# Optimizing a Nanobody Against an XRE Family Transcriptional Regulator

The target is an XRE family transcriptional regulator from Eubacteriaceae; the sequence used may be a single domain of it.

Target sequence: MRKTLIKRMIDEDITNSDLAKTIGVTERTVKNKISGELDFKLSEVLKIRNKHFPKEKIEALFEDFPDKQSDKFNTAHTCS

Starting nanobody, numbered sequentially along the chain: EVQLVESGGGLVQAGGSLRLSCVASGITSPFDFAAWYRQPPGNERDWVATIYDGETIPADSVKGRFTVSRDNAKNTLYLQMNSLEPEDTATYYCWDQSNRIWGQGTLVTVSS

Computed backbone of the complex, before any changes:
């Protein structure tokens, strides 16, 4: 569940219909992406931020992913 | 016409509980994406909690004390408020984001 995105949608008066139109999918698909059953594509993330949340950083809006491409867990520790 | 009507507000002592109701009429599938807000006297309207596709997200200030739920058969959104504090005193509004409709508000006063 993408709680940060949901909170920002509330703050900016954005609906599932608005996002669906922005990224060219159905409202049901938007719900599935927000719930975490489907992933957002990078192109969709950019369109959403640029159109609806231009003051927000993408990483902040979509940080609720536990499987984020953080470089923190690449090698775990300094193994020599 | 479409409308949301809140009820259940009133005067309660600190530490008490209230359950607010918001009944929708004239719209289909209400409360798929909805929220509770509150406006303390002399302050701006603050977000309280959201329900999104059956999942709920409370504001940090009410987390663990307030619970949002809905009854689709009755077209009703609920806010269960427990462990009330004087700072929870406000007019509480329901908001249906998908249909962009506000309720009229119900006043909650928490006395110390």
């Amino acid at each position: 569940m993408r709680k940060t995105l949901i909170k920002r949608m509330i703050d900016e008066d954005i609906t599932n219909s608005d996002l669906a139109k922005t990224i060219g999918v159905t409202e049901r698909t938007v719900k599935n992406k927000i719930s975490g059953e489907l992933d957002f594509k990078l192109s969709e993330v950019l369109k959403i931020r640029n159109k609806h949340f231009p003051k927000e950083k993408i990483e902040a809006l979509f940080e609720d992913f536990p499987d984020k491409q953080s470089d923190k867990f690449n090698t775990a520790h300094t193994c020599s | 016409e479409v409308q949301l009507v809140e009820s259940g507000g009133g005067l309660v002592q600190a530490g008490g509980s209230l359950r607010l109701s918001c009944v929708a009429s004239g719209i289909t599938s209400p409360f798929d994406f909805a929220a509770w807000y509150r406006q303390p006297p002399g302050n701006e309207r603050d977000w309280v909690a959201t329900i999104y596709d059956g999942e709920t997200i409370p504001a940090d200030s009410v987390k663990g004390r307030f619970t949002v739920s809905r009854d689709n058969a009755k077209n009703t959104l609920y806010l269960q408020m427990n462990s009330l504090e004087p700072e929870d005193t406000a007019t509480y509004y329901c908001w249906d984001q998908s249909n962009r409709i506000w309720g009229q508000g119900t006043l909650v006063t928490v006395s110390s």

All the structures described here, and every verdict on binding, came from a structure prediction model; nothing was measured at the bench.

## 1. E55R + Q97N

The first step joined two substitutions, E55R in CDR2 and Q97N in CDR3. Their combined effect on affinity was predicted to be beneficial, so the pair was carried forward as the new parent. In the starting design, the binder's E55 lay against the target's M1, and R55 kept that contact while reversing the charge. Q97 had hydrogen-bonded to the backbone of the target's M9 and I14 and rested on I10. The shorter N97 touched the same stretch, from M9 to T15, only lightly. On contacts alone, the new design looks no better than the old, so the gain is unexplained. Because the two substitutions arrived together, neither can be credited with it.

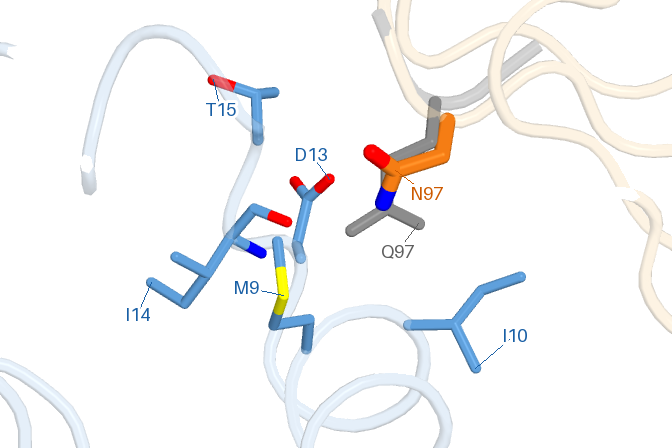
Close-up of Q97N, with the old side chain in gray, the new one in orange and target residues M9, I10, D13, I14 and T15 in blue. The close-ups each come from a single predicted structure, whose polar contacts are dashed; the text follows the consensus of the predictions, so the two can differ.

## 2. Y52W

This step exchanged one aromatic residue for a larger one in CDR2. What Y52W did to binding, according to the model, was strengthen it, and W52 joined the parent. Y52 had sat against the target's I6, K31 and I34 and had both touched and hydrogen-bonded to N16. W52 kept the hydrogen bond to N16 and the contacts with I6, K31 and I34, and it reached M1 and S35 as well. Nearby, the binder's D53 now formed a salt bridge with the target's K31. A likely reason for the gain is the larger aromatic surface of tryptophan, which can cover more of this largely nonpolar patch.

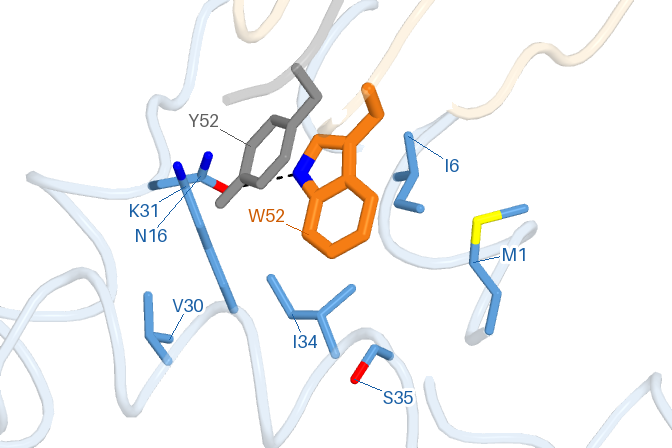
Close-up of Y52W, with target residues M1, I6, N16, V30, K31, I34 and S35.

## 3. N97Q

Here the CDR3 position changed in step 1 was returned to its original glutamine, this time on its own. Carrying N97Q, the complex was predicted to be less stable than the parent, so N97 stayed. In the parent, N97 rested on the target's I10 and hydrogen-bonded to the backbone of I14. Q97 hydrogen-bonded to the backbone of both M9 and I14 and lay against D13, while the binder's R100 gained a salt bridge with D13. Against those additions, the binder's A35 and W95 both lost their contact with I10. The longer side chain may have cost some nonpolar packing around I10, though a simple tally of contacts would not have foretold the result. It does show that more hydrogen bonds need not mean a better predicted interface.

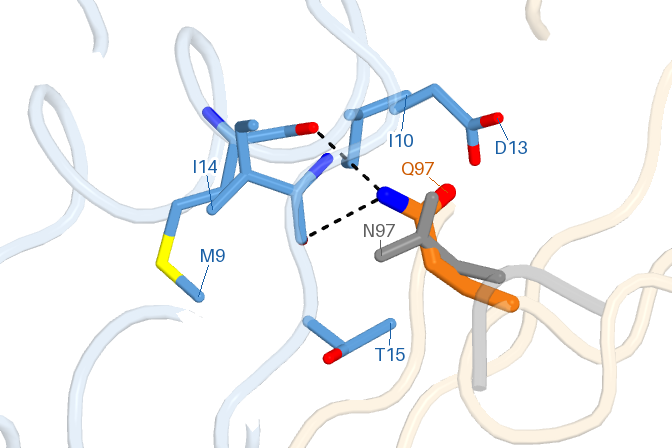
Close-up of N97Q, with target residues M9, I10, D13, I14 and T15.

## 4. N97D

The same CDR3 position was then given aspartate, which is nearly the same size as asparagine but negatively charged. N97D seemed to diminish affinity, and by a large margin in the model's estimate; the parent was kept. N97 had contributed its contact with the target's I10 and its hydrogen bond to the backbone of I14. For D97 the model offered no trustworthy placement, so its contacts cannot be described. Since the two side chains differ mainly in charge, the probable culprit is the negative charge, set down close to the target's own acidic D13.

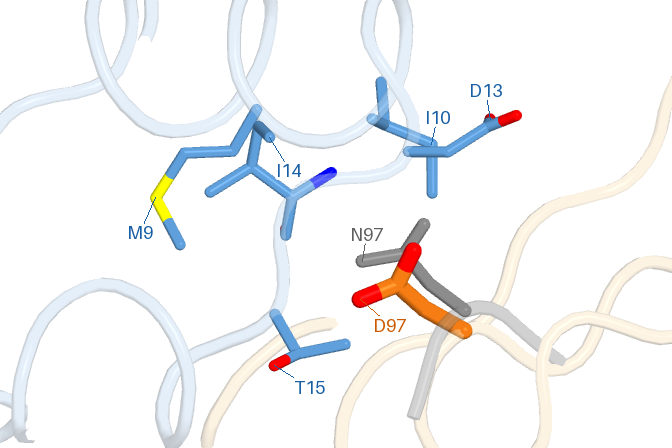
Close-up of N97D, laid onto the earlier design's pose, with target residues M9, I10, D13, I14 and T15.

## 5. T50I

Attention moved to CDR2, where T50I replaced a small, partly polar side chain with a larger, wholly nonpolar one. The predicted effect on affinity was beneficial, and I50 entered the parent. T50 had made only marginal contact with the target's I6 and I10, whereas I50 settled firmly against K7 and I10. The binder's framework residue W47 also gained a contact with I10 and a hydrogen bond to D11. There were costs: A35 and W95 moved off I10, and the binder's D46 came near D11, which carries the same charge. The gain probably reflects the extra nonpolar surface that isoleucine offers to I10.

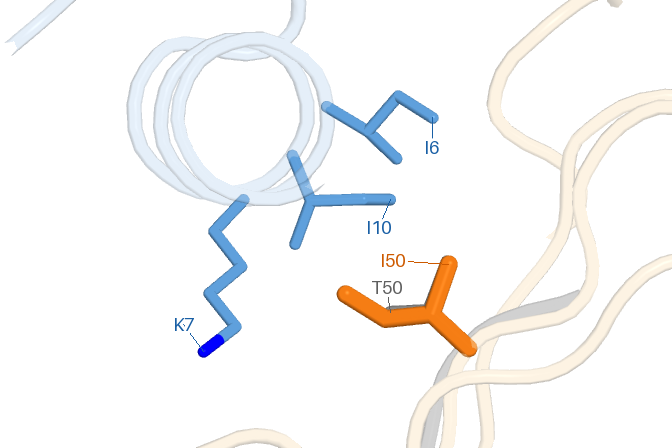
Close-up of T50I, with target residues I6, K7 and I10.

## 6. I50M

Another nonpolar side chain, the longer and unbranched methionine, was tried at the same CDR2 position. What I50M did to binding was weaken it, in the model's judgment, and I50 was retained. The recorded contacts hardly changed: M50 touched the target's K7 and I10 just as I50 had, and the binder's W95 even regained its contact with I10. The contacts therefore do not explain the loss. One possibility is that methionine, being more flexible, gives up more freedom when it is held in an interface.

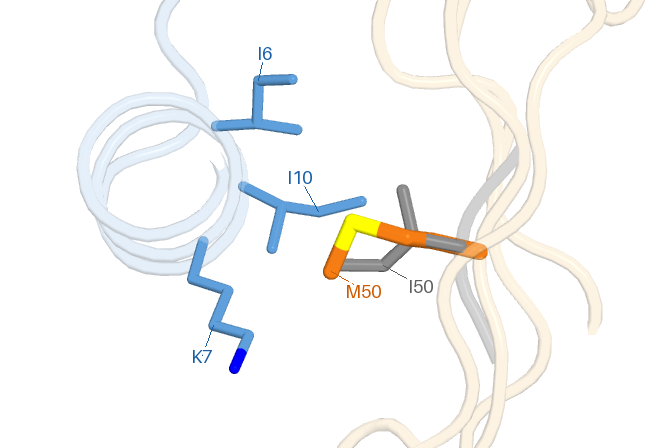
Close-up of I50M, with target residues I6, K7 and I10.

## 7. I50W

Tryptophan, the bulkiest of the natural side chains, came next at position 50. Carrying I50W, the complex was predicted to be far less stable than the parent, and I50 stayed in place. I50 had rested on the target's K7 and I10. With W50 the model could not settle on a reliable arrangement, so there are no new contacts to compare. Size is the plainest explanation: a side chain this large may not fit where isoleucine does.

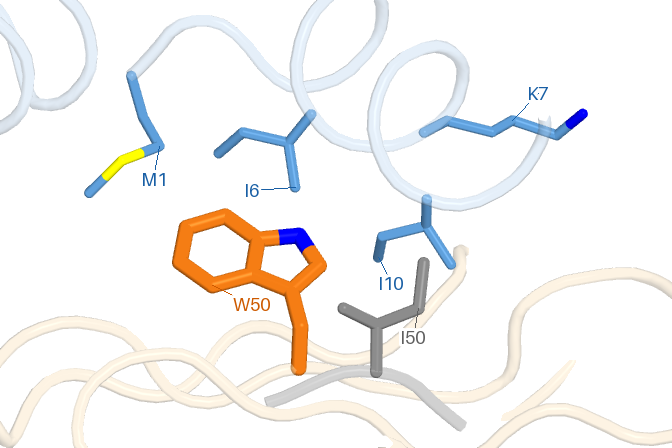
Close-up of I50W, with target residues M1, I6, K7 and I10.

## 8. D53G

Still in CDR2, this step removed a charged side chain altogether. D53G seemed to diminish predicted affinity, and the parent kept its aspartate. D53 had formed a salt bridge with the target's K31. G53 has no side chain with which to replace it and made no steady contact with the target. In CDR3, the binder's W95 also lost its contact with D13. Losing the charge pairing with K31 is the likeliest reason for the decline.

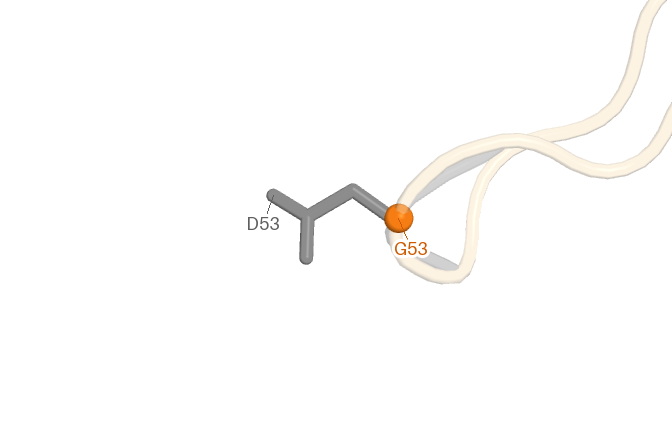
Close-up of D53G, with the old binder laid onto the new pose and no target residue near enough to be drawn.

## 9. D53Q + N97H

Two substitutions were made together, D53Q in CDR2 and N97H in CDR3. Their joint effect on affinity was predicted to be detrimental, so neither was adopted. Q53 still touched the target's K31, but without the salt bridge that D53 had made. H97 was busier than N97: it hydrogen-bonded to the backbone of M9 and I14 and rested on I10, D13, I14 and T15. The binder's R100 also gained a salt bridge with D13, and D46 was no longer close to D11, while W95 lost its contact with D13. Exchanging a charged partner of K31 for a neutral one may account for part of the loss, but with both positions altered the cause cannot be assigned.

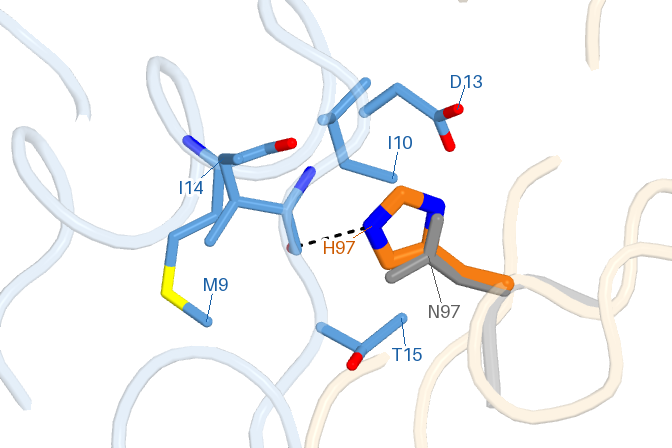
Close-up of N97H, with the old binder laid onto the new pose and target residues M9, I10, D13, I14 and T15.

## 10. N97D

This substitution repeated step 4, but in a parent that now carried I50 in place of T50. What N97D did to binding was again to weaken it severely, as the model saw it, and N97 remained. N97 had kept the same two interactions, its contact with the target's I10 and its hydrogen bond to the backbone of I14. D97 once more came without a dependable placement. The change at position 50 had not made aspartate acceptable, which fits the earlier inference that a negative charge is unwelcome near D13.

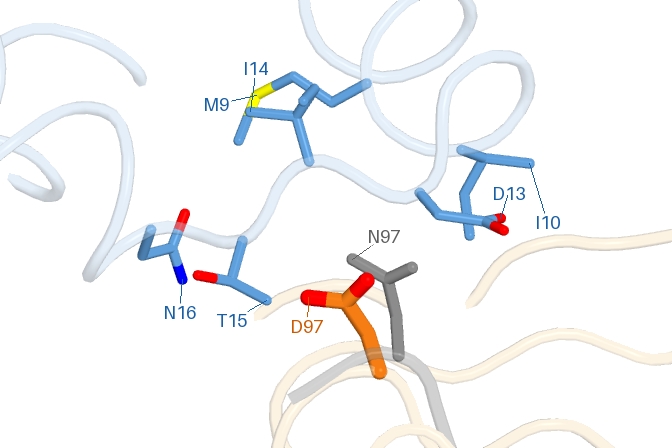
Close-up of N97D, laid onto the earlier design's pose, with target residues M9, I10, D13, I14, T15 and N16.

## 11. W52Y + N97Q

Both substitutions restored a residue of the starting design, one in CDR2 and one in CDR3. Carrying W52Y + N97Q, the complex was predicted to be less stable than the parent, which was left unchanged. Y52 kept the hydrogen bond to the target's N16 and the contacts with I6 and I34, but lost those with M1, K31 and S35. Q97 hydrogen-bonded to the backbone of M9 and I14 and touched I10 and D13, and the binder's R100 formed a salt bridge with D13. The binder's W47 lost its hydrogen bond to D11. The smaller aromatic surface at position 52 may have contributed. The result agrees with steps 2 and 3, where each position was tested alone, but this pair does not show how the loss was divided.

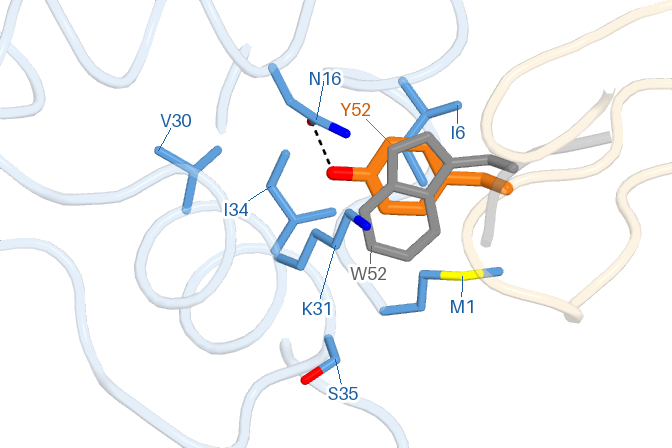
Close-up of W52Y, with target residues M1, I6, N16, V30, K31, I34 and S35.

## 12. I57E

Near the end of CDR2, a nonpolar side chain was exchanged for an acidic one facing two lysines. I57E seemed to diminish affinity, with a large predicted loss, and I57 was kept. I57 had rested on the target's M1, K3 and I6. E57 formed salt bridges with both K3 and K7, which might look like an improvement, but it gave up M1 and I6. The binder's W47 also lost its hydrogen bond to D11. A reasonable inference is that the new charge pairs did not repay the cost of placing a charged group where a nonpolar one had been covering M1 and I6.

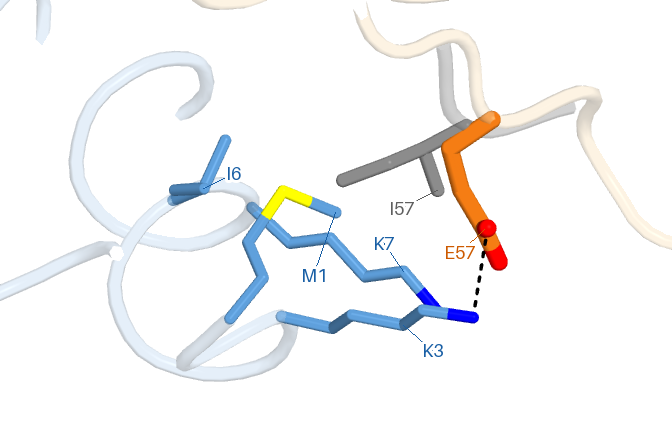
Close-up of I57E, with target residues M1, K3, I6 and K7.

## 13. F33L

In CDR1, an aromatic side chain was replaced by a smaller, aliphatic one. The effect of F33L on affinity was predicted to be detrimental, and F33 stayed. F33 had lain against the target's I6, M9 and I10; L33 held on to M9 and I10 but no longer reached I6. Elsewhere, the binder's D32 gained a hydrogen bond to N16, while N97 lost its hydrogen bond to the backbone of I14. Leucine is nonpolar too, so the likely shortfall is in size, with less surface to cover this patch.

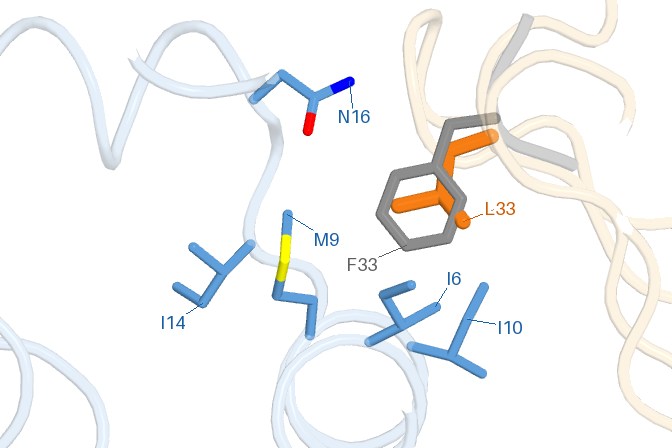
Close-up of F33L, with target residues I6, M9, I10, I14 and N16.

## 14. F33S

The same CDR1 position next received serine, which is both small and polar. What F33S did to binding, by the model's reckoning, was weaken it greatly, and the parent stood. The contacts F33 had made with the target's I6, M9 and I10 had no describable successor, because the model did not place S33 with any certainty. Serine can offer little nonpolar surface to these three residues, which probably explains why the predicted loss was larger than with leucine.

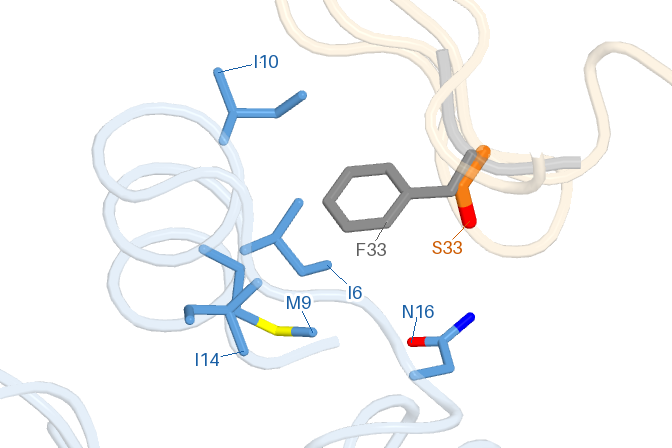
Close-up of F33S, laid onto the earlier design's pose, with target residues I6, M9, I10, I14 and N16.

## 15. W52D

This step put a small, charged residue in place of the CDR2 tryptophan. Carrying W52D, the complex was predicted to be far less stable than the parent, and W52 was retained. W52 had spread across the target's M1, I6, K31, I34 and S35 and had hydrogen-bonded to N16. No reliable position emerged for D52. Although K31 is close enough to attract an acid, a short charged side chain cannot cover the nonpolar M1, I6 and I34, and that is the probable reason for the loss.

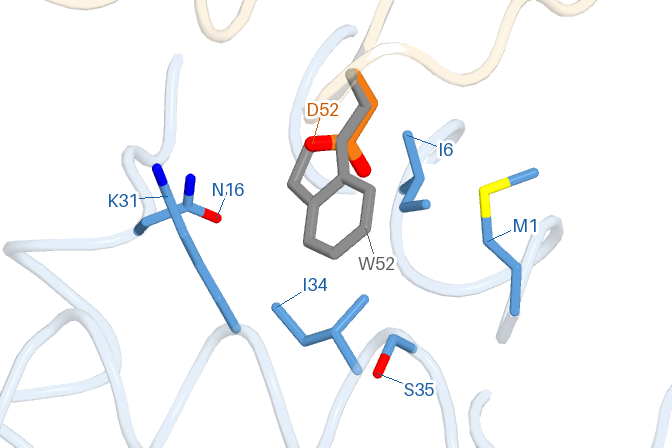
Close-up of W52D, laid onto the earlier design's pose, with target residues M1, I6, N16, K31, I34 and S35.

## 16. W52L

Leucine was then tried at position 52, keeping the nonpolar character but not the aromatic ring. W52L seemed to diminish affinity, again by a large predicted margin, and the parent was unchanged. The model gave no confident view of how L52 would meet the patch that W52 had covered, from M1 to S35. Leucine is smaller than tryptophan and cannot form a side-chain hydrogen bond such as the one W52 made to N16. Nonpolar character alone, it appears, was not enough here.

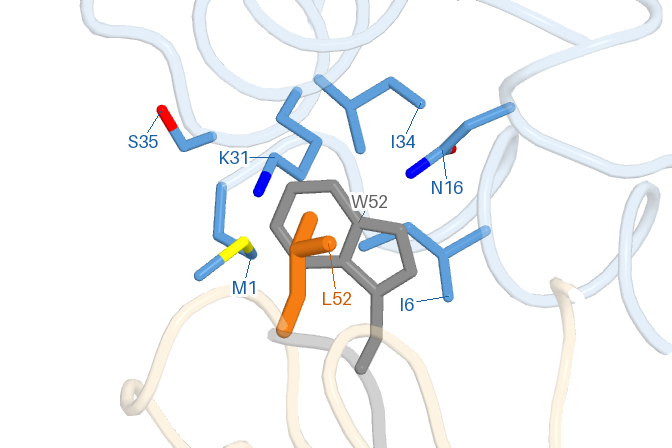
Close-up of W52L, with target residues M1, I6, N16, K31, I34 and S35.

## 17. R55G

The final step returned to the CDR2 position altered in step 1 and removed its side chain. The predicted effect of R55G on affinity was strongly detrimental, so R55 was kept. R55 had rested on the target's M1, its only recorded contact, and the model found no dependable pose with G55. Losing the long arginine side chain removes that cover from M1, but a single contact does not explain so large a predicted loss.

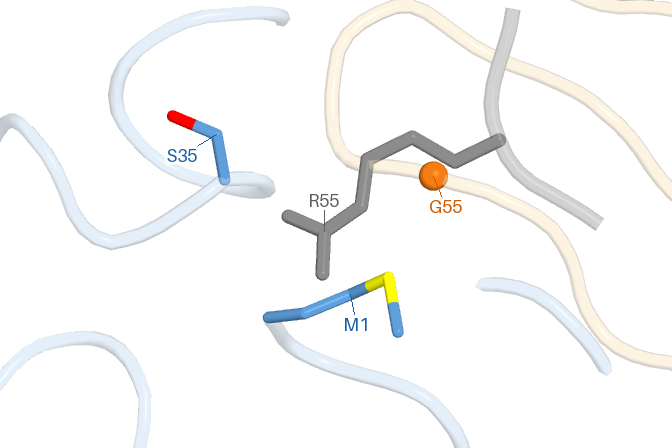
Close-up of R55G, with target residues M1 and S35.

## The final design

The best design overall was the parent that emerged from step 5, carrying E55R, Q97N, Y52W and T50I. It was predicted to bind far better than the starting nanobody, and the model was confident of its interface.

Final nanobody: EVQLVESGGGLVQAGGSLRLSCVASGITSPFDFAAWYRQPPGNERDWVAIIWDGRTIPADSVKGRFTVSRDNAKNTLYLQMNSLEPEDTATYYCWDNSNRIWGQGTLVTVSS

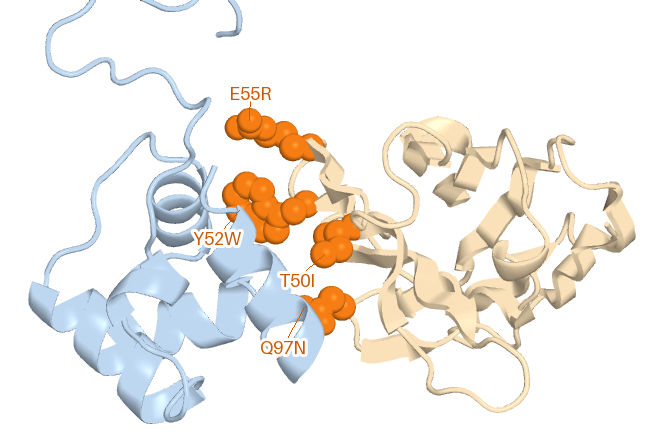
The whole final complex, with the target in pale blue, the binder in pale orange and the side chains that differ from the start shown as orange spheres.

## What this target wants from a binder

The predictions favor a mainly nonpolar core, with charge and hydrogen bonding placed around it. Position 52 calls for a large aromatic side chain that can also hydrogen-bond to N16: tryptophan was preferred to tyrosine, while leucine and aspartate fared much worse. Position 33 favors phenylalanine over leucine, and either over serine, against I6, M9 and I10. Position 50 favors isoleucine; threonine and methionine were weaker, and tryptophan was probably too large. At position 57, isoleucine was far better than glutamate, despite the lysines nearby.

Charge helps where it has a partner and no nonpolar contact is sacrificed for it. D53 suits K31, and its removal was predicted to hurt; glutamine there was tested only alongside another change. At position 97, asparagine was preferred to glutamine, and aspartate failed in two backgrounds, so a negative charge beside D13 is best avoided. Histidine there was never tested alone. Arginine at position 55 was far better than glycine, but its advantage over glutamate was never separated from the change at position 97.

The binder's D32, W47, W95 and R100 also touch the target in the final model. None was varied, so their importance is suggested only by their contacts.